# Antibody variants against an acyl carrier protein

Target, a putative acyl carrier protein from Nocardiaceae: MTAVADAAVAERVRGLIQRMAPDAQATAEDSQRLIEDLGFDSLRLMELTVVLERSFDLPRYRPEQLVGVRRVGEVVTLVTGTLAAEGRA

Starting antibody Fv, with heavy and light chains each numbered sequentially: VH: QITLKESGPTLVKPTQTLTLTCTFSGFSMSTRGARVSWIRQPPGKALEWLASIDNDDATDNNPSLKSRLTVTKDTSKNQVVLTMTNMDPVDTATYYCARLEEYGIFIRYFGIWGQGTLVTVSS VL: DIQMTQSPSSLSTSVGDRVTITCRASQDIHISLAWYQQKPGKAPKLLIYAASTLQSGVASRFSGSGSGTDFTFTISSLQPEDVATYFCQQGSYIVLTFGQGTKLEIK

In silico complex, binder last:
Amino acid sequence: MTAVADAAVAERVRGLIQRMAPDAQATAEDSQRLIEDLGFDSLRLMELTVVLERSFDLPRYRPEQLVGVRRVGEVVTLVTGTLAAEGRA
Amino acid sequence: QITLKESGPTLVKPTQTLTLTCTFSGFSMSTRGARVSWIRQPPGKALEWLASIDNDDATDNNPSLKSRLTVTKDTSKNQVVLTMTNMDPVDTATYYCARLEEYGIFIRYFGIWGQGTLVTVSS
Amino acid sequence: DIQMTQSPSSLSTSVGDRVTITCRASQDIHISLAWYQQKPGKAPKLLIYAASTLQSGVASRFSGSGSGTDFTFTISSLQPEDVATYFCQQGSYIVLTFGQGTKLEIK
């Protein structure tokens, strides 16, 4: 994936996270934790996963693929890595 | 195989600071997603989550105790350390460390527990 | 904080009987619910996570069900080695909380 394509994907992922956070005034900076900083609960995290899969036409994530995905930046890396592994820009 | 073991004093006087060490094997705190928690159980009572620390040194403390709790880690020694200040007889409990697990990113549970250590707070 | 209320607080029944324990969360926790077995003097042992998923190595007589706020734990046929305290735990929110437990005995 090119650097320009990665930046566009990252911006879309951050935007989805920000819009789905319970606090309408939340920011979605890469260092912020989904639960502890942005206030997601299990239901909202499940919804976020589905939205990401649909927005980027991704295969359904297996639980082992999600280990250590707790921060906004780690969600960005998950999505960009998935697209790269599938040969998609 | 993942194992965890608690160590530290078994008797503490009121007002003293408790320091407990969790030594583990089979995983490293440098591993992405690694998290270790402290949980306690007063005799005959429910378990109470105290605090957690992740691979990036981010910590979360139970708000009911958070000014009393500090959790740190030493990744090179595979250790997590709980410090709890101003101990009182009501803090008498078995203290466990456990690995906090995830199923996906929205389900959290304790898969592997240490054997626990009883800490008695008494004059 | 999310309160986890278990019922019953204790239960005395016979080997071979079906055992049912319930757990209610004070708020919606989806399926972020685990069940543990704790024998006297021992650490808790995970039996079930995600409300219904059996942990590897756990006997098939144990099962769980439910979502949202109401959850059930079942032992299909009680064995002598199942004498223990059982408790639930929610993992949906920042503060992780446990039920007070159900003491299971054989009469």

All structures and binding effects described here are computed, not measured.

## Variant 1

Problem: The starting design, our first template, receives tyrosine in place of both heavy Ala58, which rests against target Arg33, and light Ser32, which grazes target Ser42. Is this variant better, worse or a tie?

Solution: Worse, by prediction. No reliable complex emerges; either ring may be too bulky.

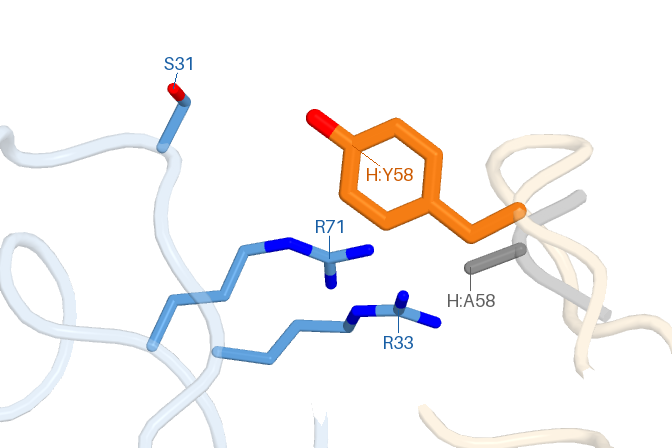
Tyrosine (orange) in place of heavy Ala58 (gray), with target Ser31, Arg33 and Arg71 (blue). Only one of the repeated predictions is pictured each time, with dashes for its possible hydrogen bonds; only those that persist from model to model count as bonds in the text.

## Variant 2

Problem: Heavy Arg108 lies against target Ile35. Is binding impaired by phenylalanine in its place?

Solution: Yes, predicted binding is impaired. Phenylalanine might seem a natural partner for isoleucine, but the pose is too uncertain to explain the loss.

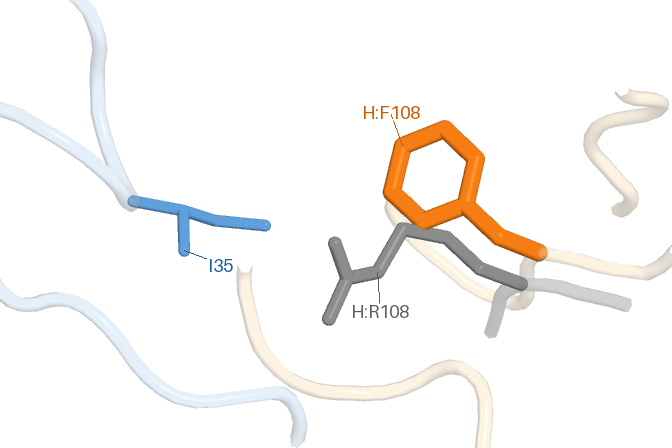
Phenylalanine in place of heavy Arg108, with target Ile35.

## Variant 3

Problem: Heavy Phe106, in CDR-H3, touches target Ser42, Leu45 and Met46, and its backbone hydrogen-bonds to that serine. What does tryptophan in its place do to binding?

Solution: It strengthens predicted binding, and this variant becomes the template. Tryptophan keeps those contacts and reaches target Thr49 and Leu66, while light Ser92 gains a backbone hydrogen bond with target Ser42. The larger ring probably covers this mostly nonpolar, helical surface more fully.

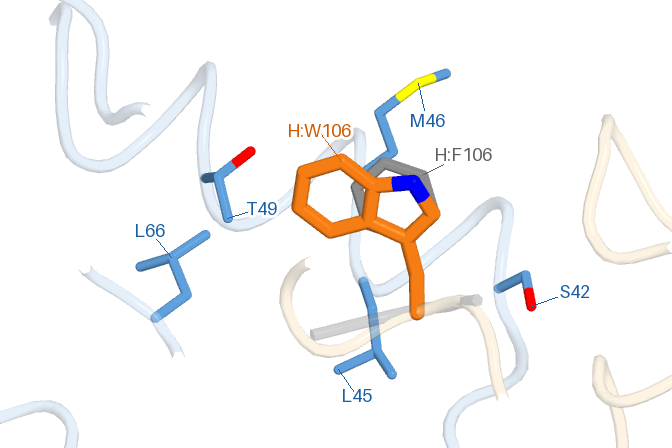
Tryptophan in place of heavy Phe106, with target Ser42, Leu45, Met46, Thr49 and Leu66.

## Variant 4

Problem: Heavy Arg35 forms a salt bridge with target Glu36 and lies against target Arg70; light His30 touches target Leu43 and Met46. How would serine in place of the arginine and leucine in place of the histidine change engagement?

Solution: They greatly weaken modelled engagement, leaving no dependable pose. Losing the salt bridge may contribute, but neither replacement is tested alone.

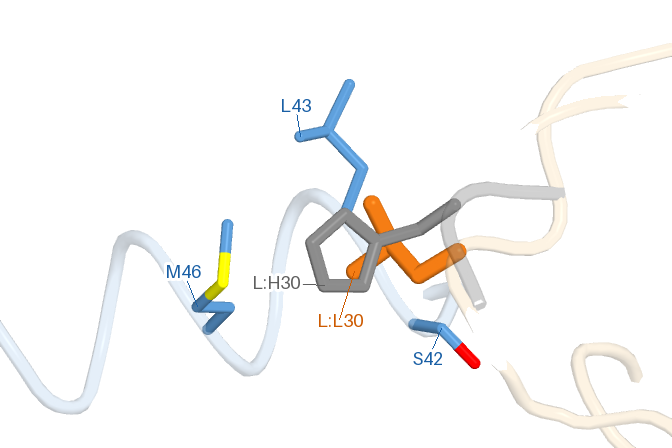
Leucine in place of light His30, with target Ser42, Leu43 and Met46.

## Variant 5

Problem: Heavy Asp56, in CDR-H2, pairs with target Arg71 but sits near the like charge of target Glu74. Does tyrosine in its place compromise recognition?

Solution: No, predicted recognition is about the same, and the template keeps aspartate. Tyrosine leans on target Arg71, while heavy Arg32 and Trp106 gain hydrogen bonds to the target backbone. These contacts and reduced repulsion may offset the lost salt bridge.

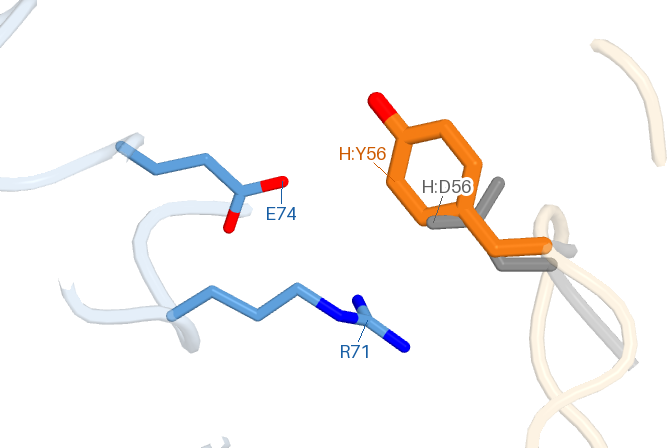
Tyrosine in place of heavy Asp56, with target Arg71 and Glu74.

## Variant 6

Problem: Glycine goes in place of heavy Arg35, beside target Glu36 and Arg70, and histidine in place of heavy Ile105, which nestles among target Leu45, Leu66 and Val69. What is the consequence for binding?

Solution: Greatly reduced predicted binding, with no trustworthy pose. Removing the arginine side chain, putting a polar ring in a hydrophobic patch, or both could be responsible.

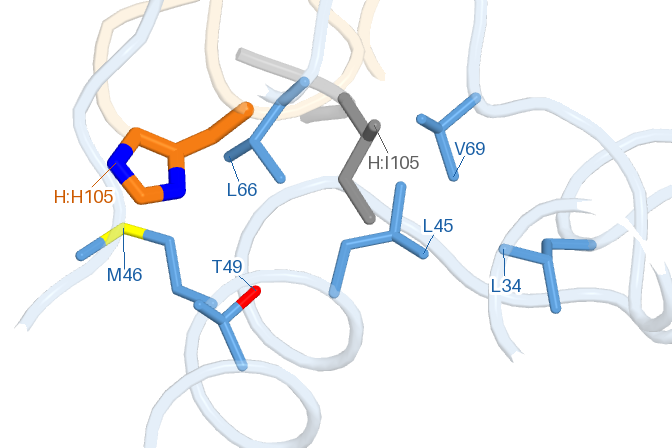
Histidine in place of heavy Ile105, with target Leu45, Leu66 and Val69.

## Variant 7

Problem: Arginine goes in place of both heavy Ile105 and Trp106, which share target Leu45 and Leu66. Better, worse or a tie?

Solution: Far worse, by prediction. The complex is unresolved, but burying positive charges against leucines is probably costly.

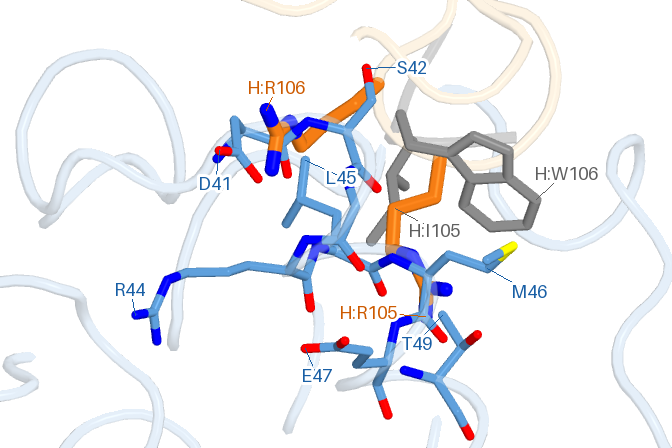
Arginine in place of heavy Ile105 and Trp106, overlaid on the template's pose, with target Ser42, Leu45, Met46 and Thr49.

## Variant 8

Problem: Heavy Tyr103 rests on target Pro63. Is binding impaired by valine in its place?

Solution: Yes, computed binding is severely impaired, and new contacts cannot be assigned. Aromatic rings stack well on proline, and valine may be too short to substitute.

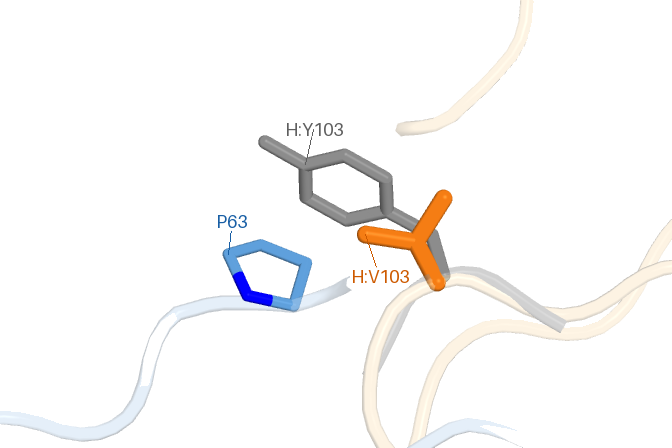
Valine in place of heavy Tyr103, with target Pro63.

## Variant 9

Problem: Heavy Ile105 contacts target Leu45, Leu66 and Val69; light Ser92 hydrogen-bonds to target Ser42. What does leucine in place of each do to binding?

Solution: It sharply weakens predicted binding, and the pose is uncertain. The altered branching at heavy 105 or the missing hydroxyl at light 92 could each spoil a close fit.

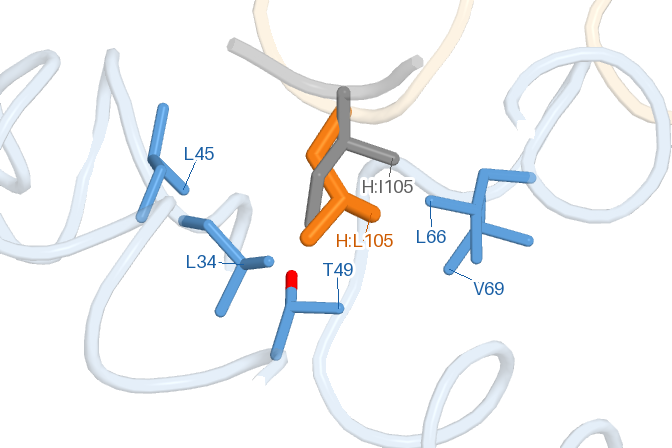
Leucine in place of heavy Ile105, with target Leu34, Leu45, Thr49, Leu66 and Val69.

## Variant 10

Problem: Heavy Asp60 forms a salt bridge with target Arg33 but abuts the negative target Glu36; light Ser32 skims target Ser42. How would threonine in place of each change engagement?

Solution: It greatly strengthens modelled engagement, and both replacements enter the template. Heavy Thr60 hydrogen-bonds to target Arg33 and Glu36, the heavy Thr59 backbone also bonds to that arginine, and light Thr32 settles against target Ser42. A neutral hydroxyl at heavy 60 plausibly suits both charges without repulsion, though the replacements' effects are not separated.

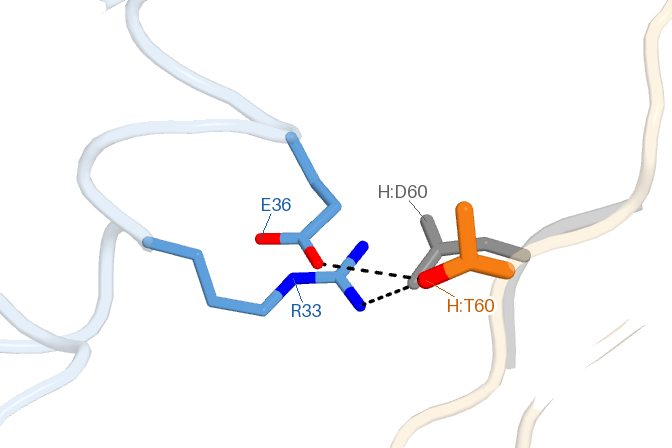
Threonine in place of heavy Asp60, with target Arg33 and Glu36.

## Variant 11

Problem: Threonine goes in place of heavy Arg32, which covers target Gly68, and isoleucine in place of heavy Arg108, which meets target Ile35. Does this compromise recognition?

Solution: Yes, predicted recognition is badly compromised. No clear pose results; either shorter side chain may fail to reach its partner.

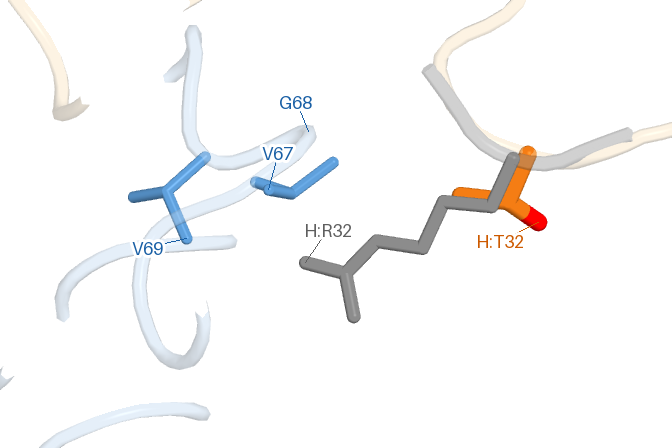
Threonine in place of heavy Arg32, overlaid on the template's pose, with target Val67, Gly68 and Val69.

## Variant 12

Problem: Alanine goes in place of heavy Arg35, which flanks target Arg70, and tyrosine in place of light Thr32, which touches target Ser42. How would you summarise the effect?

Solution: Much reduced binding is expected, with no reliable arrangement of the partners. Alanine may leave a gap, or tyrosine may crowd the target helix.

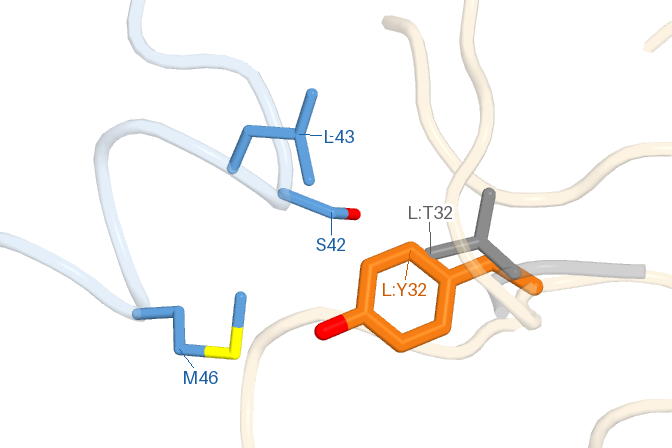
Tyrosine in place of light Thr32, with target Ser42, Leu43 and Met46.

## Variant 13

Problem: Threonine goes in place of heavy Gly33, whose backbone hydrogen-bonds to target Arg70, and phenylalanine in place of heavy Arg108, beside target Ile35. Better, worse or a tie?

Solution: Far worse in the computation, with the pose undetermined. This phenylalanine is unfavorable alone in variant 2, and threonine may additionally distort CDR-H1.

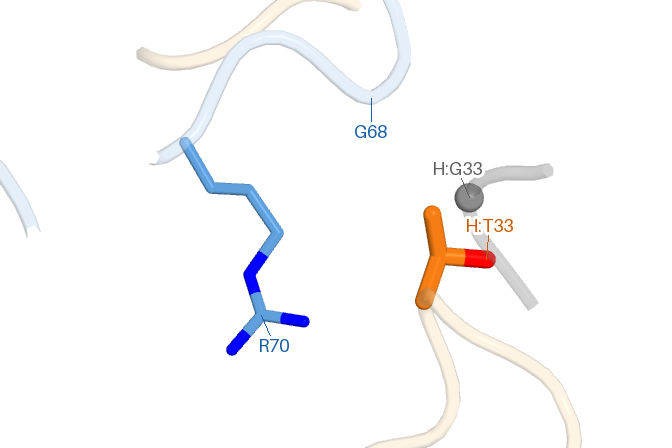
Threonine in place of heavy Gly33, with target Gly68 and Arg70.

## Variant 14

Problem: Heavy Arg35 presses against target Arg70 despite their like charges. Is binding impaired by aspartate in its place?

Solution: Yes, predicted binding is greatly impaired, even though aspartate forms a salt bridge with target Arg70 and heavy Asp54 gains one with target Arg71. Hydrogen bonds from heavy Gly33 to target Arg70 and heavy Trp106 to target Thr49 disappear, suggesting that the long arginine supports the surrounding fit.

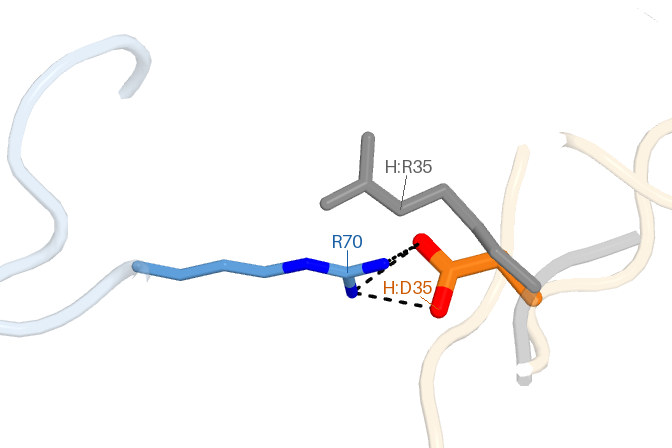
Aspartate in place of heavy Arg35, with target Arg70.

## Variant 15

Problem: Heavy Glu102 makes a salt bridge with target Arg70. What does glycine in its place do to binding?

Solution: It greatly weakens computed binding. Glycine only brushes target Val67, and the heavy Trp106 backbone loses its hydrogen bond to target Ser42. The missing charge pair and a looser CDR-H3 are likely causes.

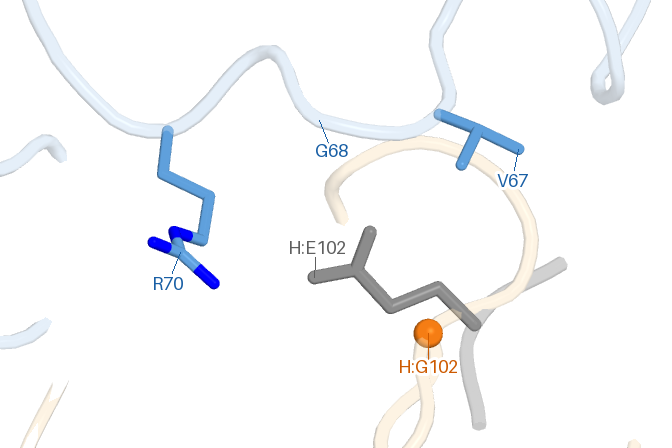
Glycine in place of heavy Glu102, with target Val67, Gly68 and Arg70.

## Variant 16

Problem: Serine goes in place of light Thr32, which contacts target Ser42, and alanine in place of light Ile94, which contacts target Glu36. How would engagement change?

Solution: Predicted engagement strengthens, and both replacements are kept. Alanine still meets target Glu36. Serine makes only glancing contact with target Ser42, against which heavy Trp106 and light His30 now rest. Less bulk at either position may ease the fit.

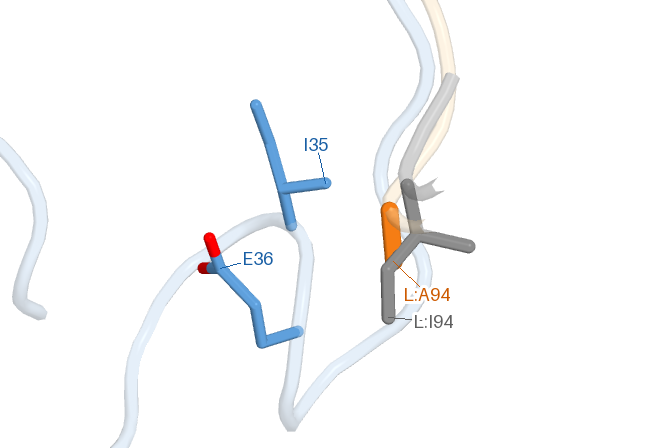
Alanine in place of light Ile94, with target Ile35 and Glu36.

## What the target wants

The best design, predicted to bind far better than the start, carries heavy Thr60, heavy Trp106 and light Ala94: VH: QITLKESGPTLVKPTQTLTLTCTFSGFSMSTRGARVSWIRQPPGKALEWLASIDNDDATTNNPSLKSRLTVTKDTSKNQVVLTMTNMDPVDTATYYCARLEEYGIWIRYFGIWGQGTLVTVSS VL: DIQMTQSPSSLSTSVGDRVTITCRASQDIHISLAWYQQKPGKAPKLLIYAASTLQSGVASRFSGSGSGTDFTFTISSLQPEDVATYFCQQGSYAVLTFGQGTKLEIK

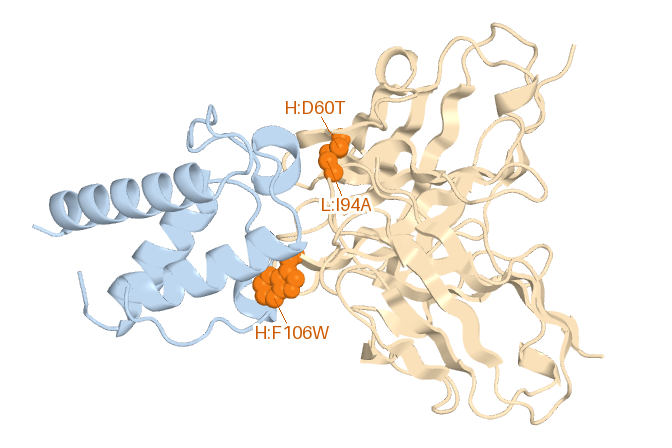
The final complex, with the target pale blue, the binder pale orange and side chains that differ from the start as orange spheres.

The predictions favor a hydrophobic CDR-H3: isoleucine at heavy 105 and tryptophan at heavy 106 over target Leu45 and Leu66, with tyrosine at heavy 103 on target Pro63. Around target Arg70, they favor acidic heavy Glu102 and, despite its charge, heavy Arg35. Heavy Arg108 is preferred to phenylalanine beside target Ile35, whereas heavy 56 accepts aspartate or tyrosine.

Paired replacements suggest, less firmly, a neutral hydrogen-bonding side chain at heavy 60, small residues at light 32 and 94, and keeping heavy Arg32, heavy Gly33 and light Ser92. The predictions discourage putting charge in the hydrophobic patch, shortening heavy 35, 102 or 103, and assuming that a new salt bridge outweighs the fit it disturbs.